Researcher: What is the target, and where does the binder sit?

Modeller: It is an ArsR family transcriptional regulator from the Erythrobacter/Porphyrobacter group, possibly just one domain. The binder, a nanobody, covers a mainly helical surface and the neighbouring loops and strands. All structures and binding effects here are predicted by computation, not measured in a laboratory.

Researcher: The target sequence is MSLAAAAAAQLLTIQRLEVLQLLADQPSGSANDAALCEALNAMSHVVSRDRMRELLFWLQAQGALHVLDLRMSSGMIVATLTERGHDIARGRSRIAGVAAIDGREA

The starting nanobody is QVQLVESGGGVVQPGRSLRLSCAASGSISSIRLMGWYRQAPGKQRELVASINLRVGYTNYADSVKGRFTISRDNSKNTMYLQMNSLKPEDTAVYYCYALVLQLSEDGGFKFDKYWGQGTQVTVSS

Modelled complex:
Amino acid sequence: MSLAAAAAAQLLTIQRLEVLQLLADQPSGSANDAALCEALNAMSHVVSRDRMRELLFWLQAQGALHVLDLRMSSGMIVATLTERGHDIARGRSRIAGVAAIDGREA
Amino acid sequence: QVQLVESGGGVVQPGRSLRLSCAASGSISSIRLMGWYRQAPGKQRELVASINLRVGYTNYADSVKGRFTISRDNSKNTMYLQMNSLKPEDTAVYYCYALVLQLSEDGGFKFDKYWGQGTQVTVSS
């Protein structure tokens, strides 16, 4: 793996954690892909809608969230944390491919 | 309700270094990201560097990569920008910046932005 590819993979793990943390800050544990993009962009992580959707589907495959796909009706997808997703966002458990929370708990 | 106070600006010759400081006070536990923007005369304010306070990720403008380093001292609620190998094109007012995430009533995200007063950095021979 090249140094550039390793850096991109590390950045992706950080973005995945940030998405879980943004969802965990919502009372419902839910947000749509456009809102999540806006939040990451505000934090200087420029992420396209397509990249956000890839992130969300990957996190669903890990059991960290559920995706409700409304692309045919309202043009968005909605992500909702599972109990596992909440645990990862708060540092109570770990999953390969998601960055560790600073301060030990990995 | 975040107050940001910058210091460390000045006039220096090309090739020299400066260290900017930004002290944060108020509701600082809610800050998600801190960073530095700069604005040269006649130009738009641009991001220089930022640090995500929850994961420690840093981001830099291409024009400063390898020369500038953002860091923070959690015990003092202070963020720093070490600026090495300064160039005339780095001349600008540098603003400390903080981003606070708040929950919106409609279930979305609301981001409150806070700015310092700015500190002048001038690089000239």

Numbering is sequential along each chain, with no antibody scheme. How do they meet?

Modeller: The nanobody's Arg32 and Arg54 form salt bridges with target Asp25, and its Asn52 hydrogen-bonds to target Glu18. Its Tyr57 rests on target Leu11, Ile14 and His45, while its CDR3 loop covers the region around target Leu22, Ala39 and Met43. This design is our first baseline, the best so far, against which a variant is judged.

Researcher: What does Leu101→Trp + Phe109→Tyr do in CDR3?

Modeller: It is predicted to diminish binding, so the baseline stays. Leu101 lies against target Asp25, and Phe109 fills a largely nonpolar patch including target Leu22, Ala35, Leu36 and Ala39. The variant has no reliable docked arrangement, so crowding by the larger side chains is only a guess.

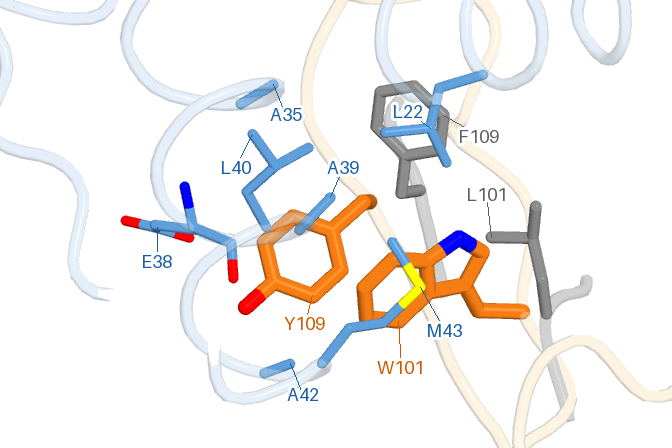
Phe109→Tyr + Leu101→Trp near target Leu22, Ala39 and Met43, with old side chains gray, new ones orange and target residues blue. In every panel, a dashed line is a polar contact in that particular model; only those that persist from model to model count as bonds in the text.

Researcher: And Asn52→Ser + Phe109→Leu?

Modeller: Predicted affinity is about the same, and neither mutation is kept. In CDR2, Ser52 preserves the hydrogen bond to target Glu18. Leu109 retains only target Ala39 from the phenylalanine's broad patch, which suggests that the ring's coverage is dispensable.

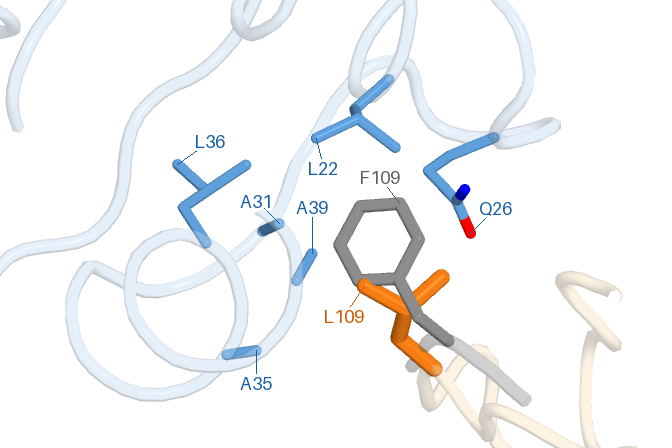
Phe109→Leu with target Leu22, Ala35, Leu36 and Ala39.

Researcher: How does Arg54→Leu + Tyr97→Trp fare?

Modeller: It is less likely to bind, by the model, and is dropped. Leu54 trades the salt bridge with target Asp25 for packing against target Gln21. Neither residue at CDR3 position 97 touches the target consistently, so the lost charge pair is the likelier cause.

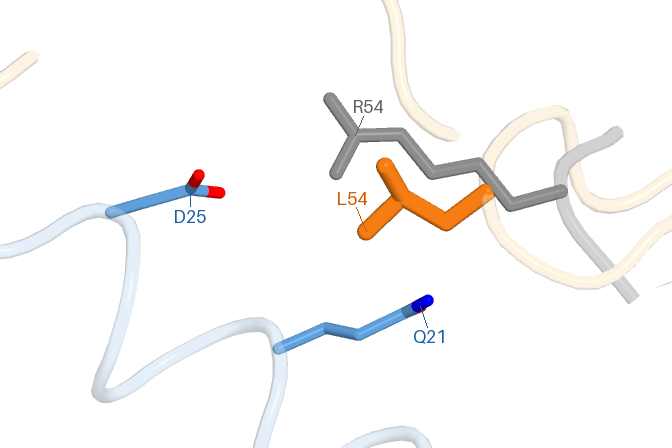
Arg54→Leu beside target Gln21 and Asp25.

Researcher: What about Val55→Ile + Phe111→Ile?

Modeller: This pair is predicted to boost binding and becomes the baseline. Ile55 in CDR2 keeps valine's contact with target Leu17 and extends to Glu18. Ile111 in CDR3 lies on target Glu38 and Ala42, where phenylalanine covered Ala39 and Ala42. The nanobody's Leu101 also shifts from target Asp25 to Met43, a more natural partner for a hydrocarbon. Either mutation could be responsible.

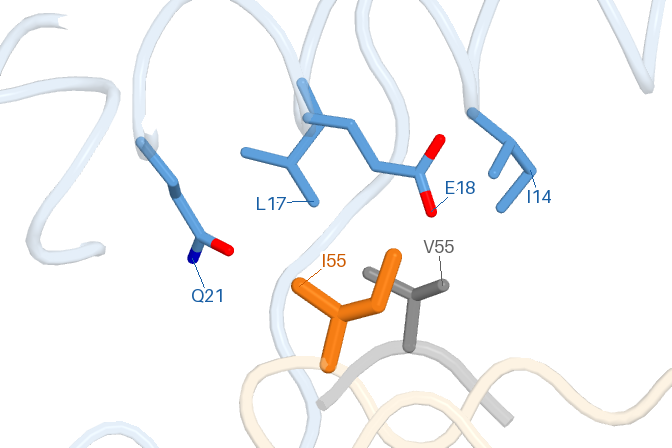
Val55→Ile among target Ile14, Leu17, Glu18 and Gln21.

Researcher: Then Ile55→Pro + Leu101→Phe?

Modeller: Predicted affinity is far lower, so both are discarded. In the baseline, Ile55 sits on target Leu17 and Glu18, and Leu101 on target Ala39 and Met43. The variant cannot be placed with confidence, leaving no contacts to compare. Proline restricts the backbone and could distort CDR2, but that is conjecture.

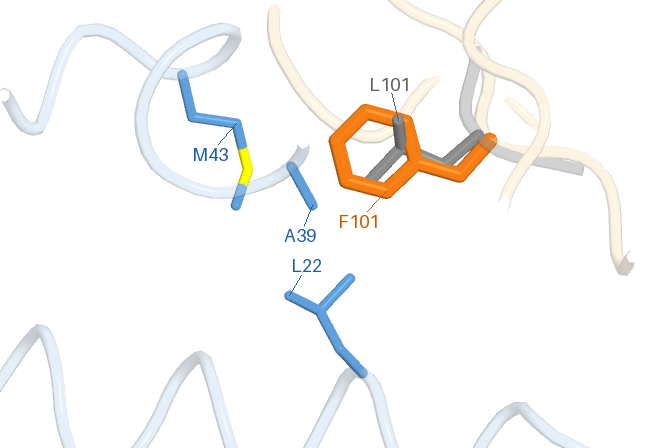
Leu101→Phe with target Leu22, Ala39 and Met43.

Researcher: What happens with Arg54→Asn + Asn59→Thr, both in CDR2?

Modeller: The model makes it less likely to bind, and the baseline holds. Asn54 only grazes target Gln21, with no salt bridge to Asp25, while Thr59 gives up a faint contact with target Ser44. A polar replacement for Arg54 thus accompanies a decline just as a nonpolar one does, pointing to a need for its charge and reach.

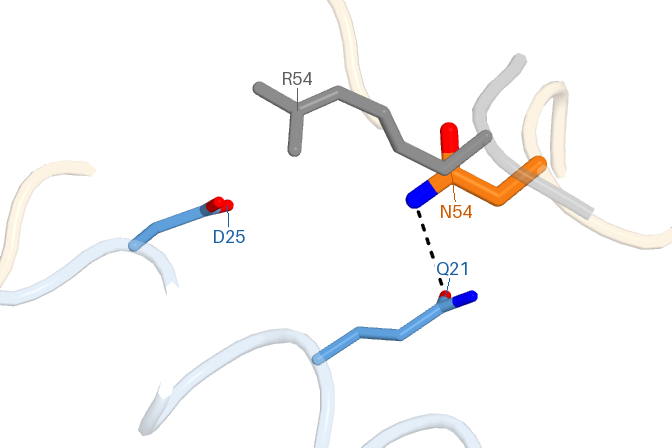
Arg54→Asn next to target Gln21 and Asp25.

Researcher: How about Gly107→Lys + Phe109→Ile in CDR3?

Modeller: Predicted affinity is higher, and both carry forward. The contacts don't explain why. Gly107 has a backbone hydrogen bond with target Asn32, whereas Lys107 finds no lasting partner here. Ile109 touches target Glu38 and Ala39, leaving most of the phenylalanine's patch uncovered.

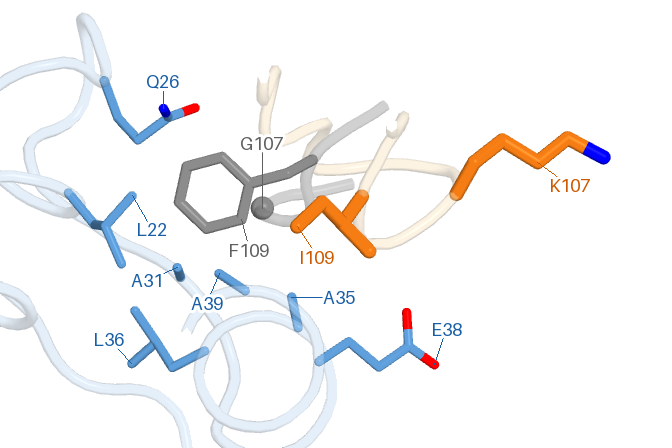
Phe109→Ile + Gly107→Lys near target Leu22, Ala35, Glu38 and Ala39.

Researcher: What comes of Leu33→Pro + Leu103→Asn?

Modeller: Together they are predicted to diminish binding, and are set aside. Pro33 in CDR1 still meets target Met43, and Asn103 in CDR3 touches target Pro27 instead of Gln26. New hydrogen bonds appear elsewhere, but the nanobody's Leu101 loses target Met43 and its Ile109 loses target Ala39. That nonpolar packing may be worth more than the added bonds.

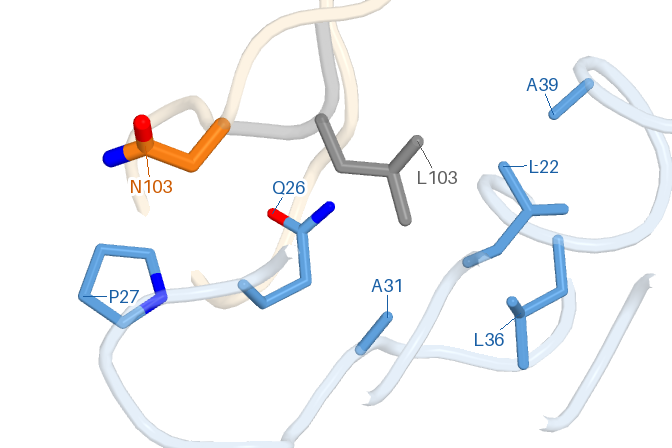
Leu103→Asn around target Leu22, Gln26 and Pro27.

Researcher: And Asn52→Ala + Leu99→Tyr?

Modeller: This variant is much less likely to bind, by the model, and goes no further. Alanine's methyl group cannot make Asn52's hydrogen bond to target Glu18. In CDR3, Tyr99 keeps target Ala42 but loses Met43, both of which leucine covers. Either loss could matter, or both.

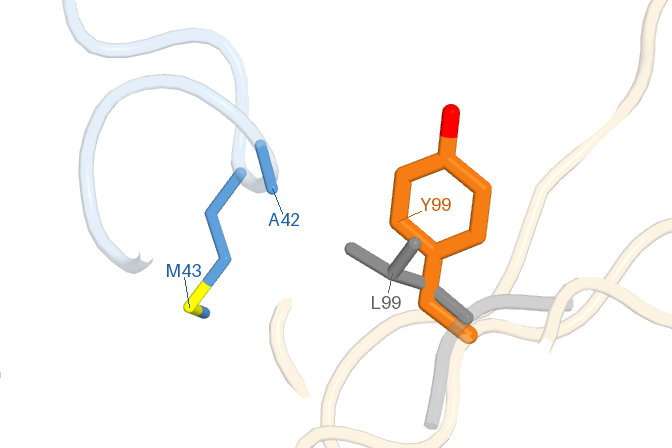
Leu99→Tyr beside target Ala42 and Met43.

Researcher: What is the effect of Ile55→Phe + Gly108→Trp?

Modeller: It is predicted to diminish binding sharply, leaving the baseline unchanged. Phe55 meets the same target residues as isoleucine now does: Ile14, Leu17 and Glu18. Trp108 in CDR3 spreads over target Asn32, Ala34 and Ala35, where glycine only skims Ala35. The added contact doesn't account for a decline, though the rings may fit poorly, or the loop may need glycine's flexibility.

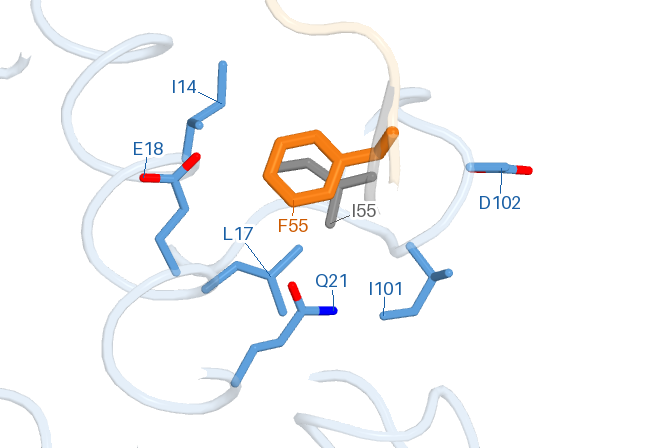
Ile55→Phe with target Ile14, Leu17, Glu18 and Gln21.

Researcher: What does Asn59→Ile + Leu101→Phe give?

Modeller: A higher predicted affinity, and a new baseline. Ile59 settles against target Ser44, which asparagine hardly reaches. Phe101 keeps target Ala39 and Met43 and adds Leu22, so its ring seems well suited to this nonpolar surface. That casts suspicion on Pro55 in the earlier variant containing Phe101, although the baseline differed then.

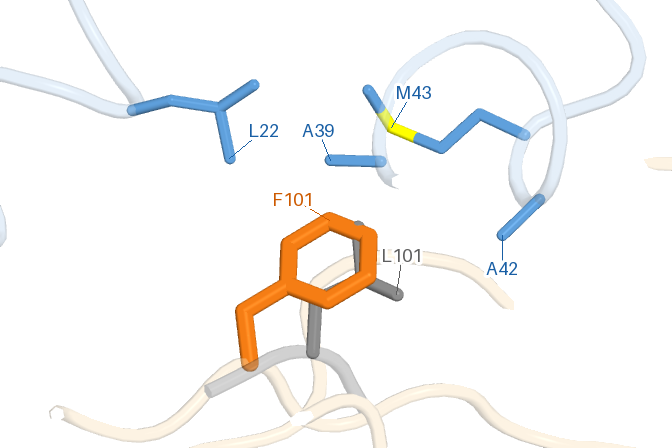
Leu101→Phe among target Leu22, Ala39, Ala42 and Met43.

Researcher: How does Leu33→Val + Leu103→Pro compare?

Modeller: It is more likely to bind, by the model, so both mutations join the baseline. The smaller Val33 still reaches target Met43. Pro103 lies against target Gln26 as well as Pro27, leucine's partner at this stage, and the backbone of the nanobody's Gly108 hydrogen-bonds to target Gln26. Proline may steady CDR3 in a useful shape, though its share cannot be separated from valine's.

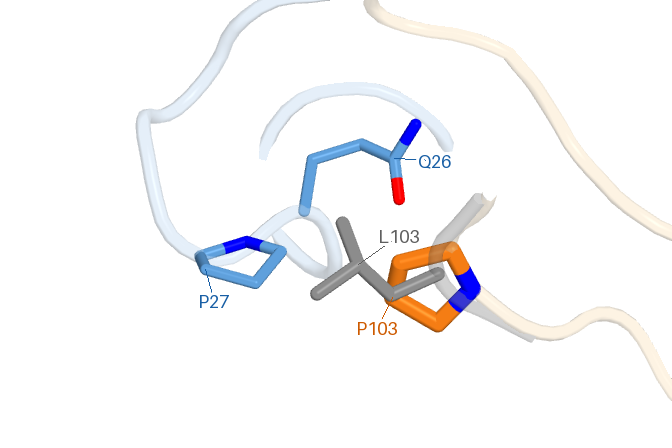
Leu103→Pro beside target Gln26 and Pro27.

Researcher: What about Tyr57→Asp + Phe101→Trp?

Modeller: Predicted affinity is much lower, and neither is retained. Asp57 in CDR2 keeps target Ile14 but abandons Leu11 and His45, and it brings a negative charge close to target Glu18. Trp101 holds target Leu22 and Met43 but loses Ala39. Charge repulsion and poorer packing are both plausible causes.

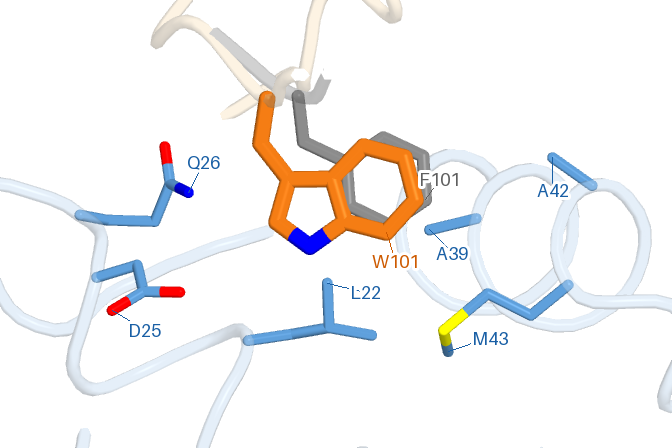
Phe101→Trp near target Leu22, Ala39, Ala42 and Met43.

Researcher: And Ile59→Asn + Lys107→Thr?

Modeller: Predicted affinity is essentially unchanged, so the baseline stands. Asn59 returns to brushing target Ser44, along with Met43. By now Lys107 hydrogen-bonds to target Ser28 and pairs its backbone with target Asn32. Thr107 loses the former, keeps the latter and adds packing on target Val78. Backbone pairing may matter more than lysine's charge. The result also hints that Phe101 contributes more than Ile59, unless the present mutations offset each other.

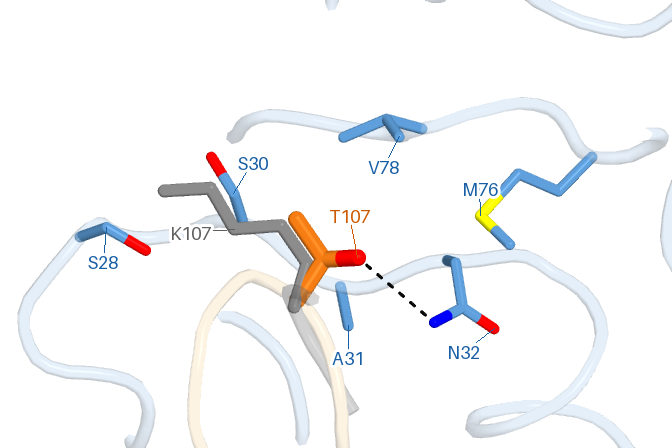
Lys107→Thr with target Ser28, Ala31, Asn32 and Val78.

Researcher: What follows from Tyr57→Gly + Ile109→Tyr?

Modeller: The pair is predicted to diminish binding greatly and is rejected. Gly57 has no side chain to cover target Leu11, Ile14 and His45. Tyr109 reaches well beyond isoleucine's current contact with target Ala35, onto Leu22, Gln26, Ala31 and Leu36, and hydrogen-bonds to the target's Leu22 backbone. Meanwhile the nanobody's Asp106 and Lys107 lose backbone hydrogen bonds to target Asn32. Losing Tyr57 probably hurts, but Tyr109 may also unsettle CDR3.

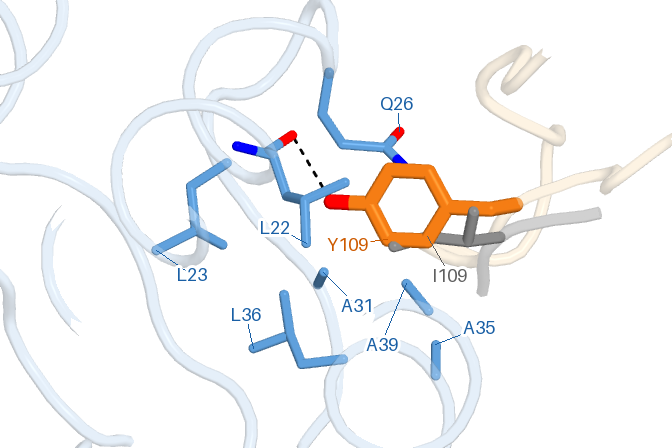
Ile109→Tyr among target Leu22, Gln26, Ala31, Ala35 and Leu36.

Researcher: How does Arg32→Phe + Pro103→Met do?

Modeller: By the model, it is far less likely to bind, and the baseline remains. Phe32 in CDR1 packs against target Gln21, Leu22 and Met43 but cannot replace arginine's salt bridge with Asp25. Met103 leaves target Pro27 for the patch around Leu22, Ala35 and Leu36, and other CDR3 contacts rearrange. The extra nonpolar contact apparently cannot make up for losing the charge pair, proline's rigidity, or both.

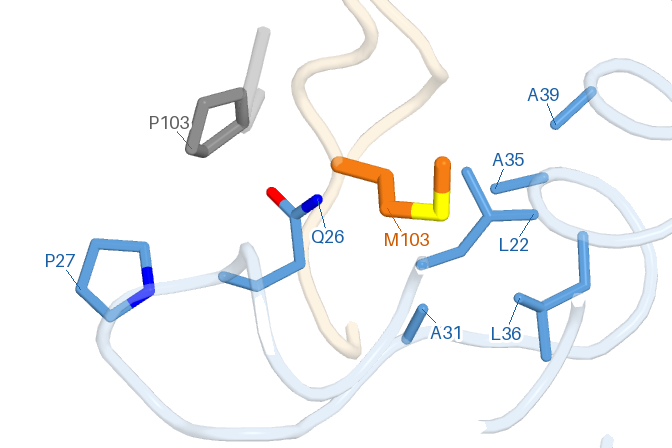
Pro103→Met near target Leu22, Gln26, Pro27 and Leu36.

Researcher: And Asn52→Ser + Phe101→Ile?

Modeller: Predicted affinity is lower, so these are not adopted. Ser52 again maintains the hydrogen bond to target Glu18. Ile101 touches target Leu22 and Met43 but misses Ala39, and the nanobody's Ile55 loses target Ile14. Since serine appeared tolerated earlier, removing the phenylalanine ring is the likelier cause.

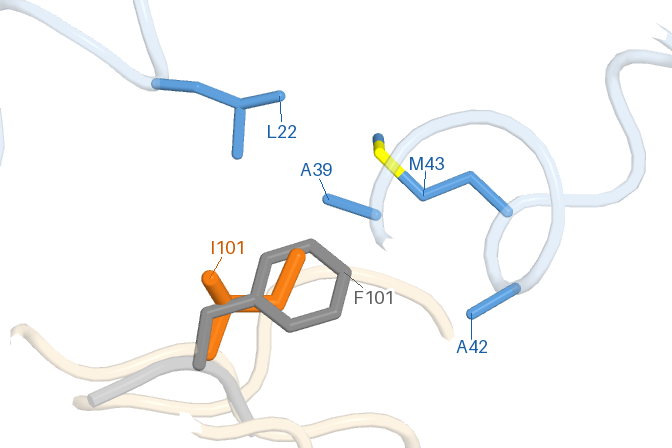
Phe101→Ile with target Leu22, Ala39, Ala42 and Met43.

Researcher: Which design is best overall?

Modeller: The one carrying Leu33→Val + Val55→Ile + Asn59→Ile + Leu101→Phe + Leu103→Pro + Gly107→Lys + Phe109→Ile + Phe111→Ile. Its predicted affinity is far higher than the starting nanobody's, and its interface is modelled with confidence.

Its sequence is QVQLVESGGGVVQPGRSLRLSCAASGSISSIRVMGWYRQAPGKQRELVASINLRIGYTIYADSVKGRFTISRDNSKNTMYLQMNSLKPEDTAVYYCYALVFQPSEDKGIKIDKYWGQGTQVTVSS

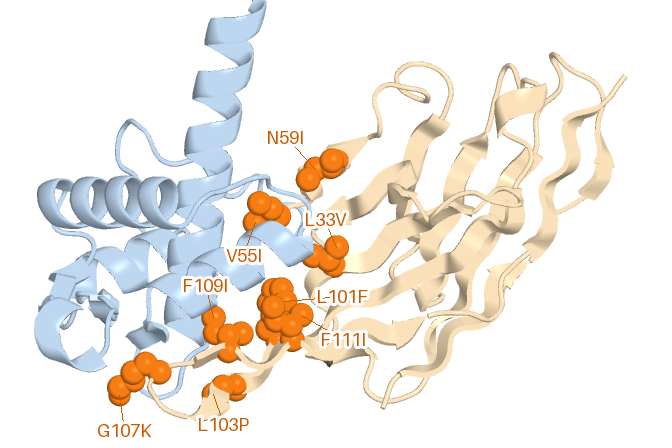
The whole final complex, with the target pale blue, the nanobody pale orange and side chains that differ from the start as orange spheres.

Researcher: So what does this target want from a binder?

Modeller: The mutations come in pairs, so single-position preferences are inferences. The predictions favor arginines at nanobody positions 32 and 54 facing target Asp25, and a small hydrogen-bonding side chain, asparagine or perhaps serine, at 52 for target Glu18. Along that same helix, they favor Ile55 on target Ile14 and Leu17, and Tyr57 over target Leu11, Ile14 and His45.

Around target Met43 they favor fitted nonpolar side chains: Val33, Leu99 and Phe101, whose ring spans target Leu22, Ala39 and Met43. Elsewhere in CDR3 they favor Pro103 against target Gln26 and Pro27, glycine at 108, isoleucines at 109 and 111, and a backbone at 107 that pairs with target Asn32. Side chains at 59 and 107 seem more negotiable.

They argue against removing either arginine or Tyr57, placing an acid near target Glu18, or putting proline at 33 or 55. Variants with tryptophan at 101 or 108, tyrosine at 99 or 109, or phenylalanine at 55 all have lower predicted affinity, so avoid adding bulk merely to touch more of the target.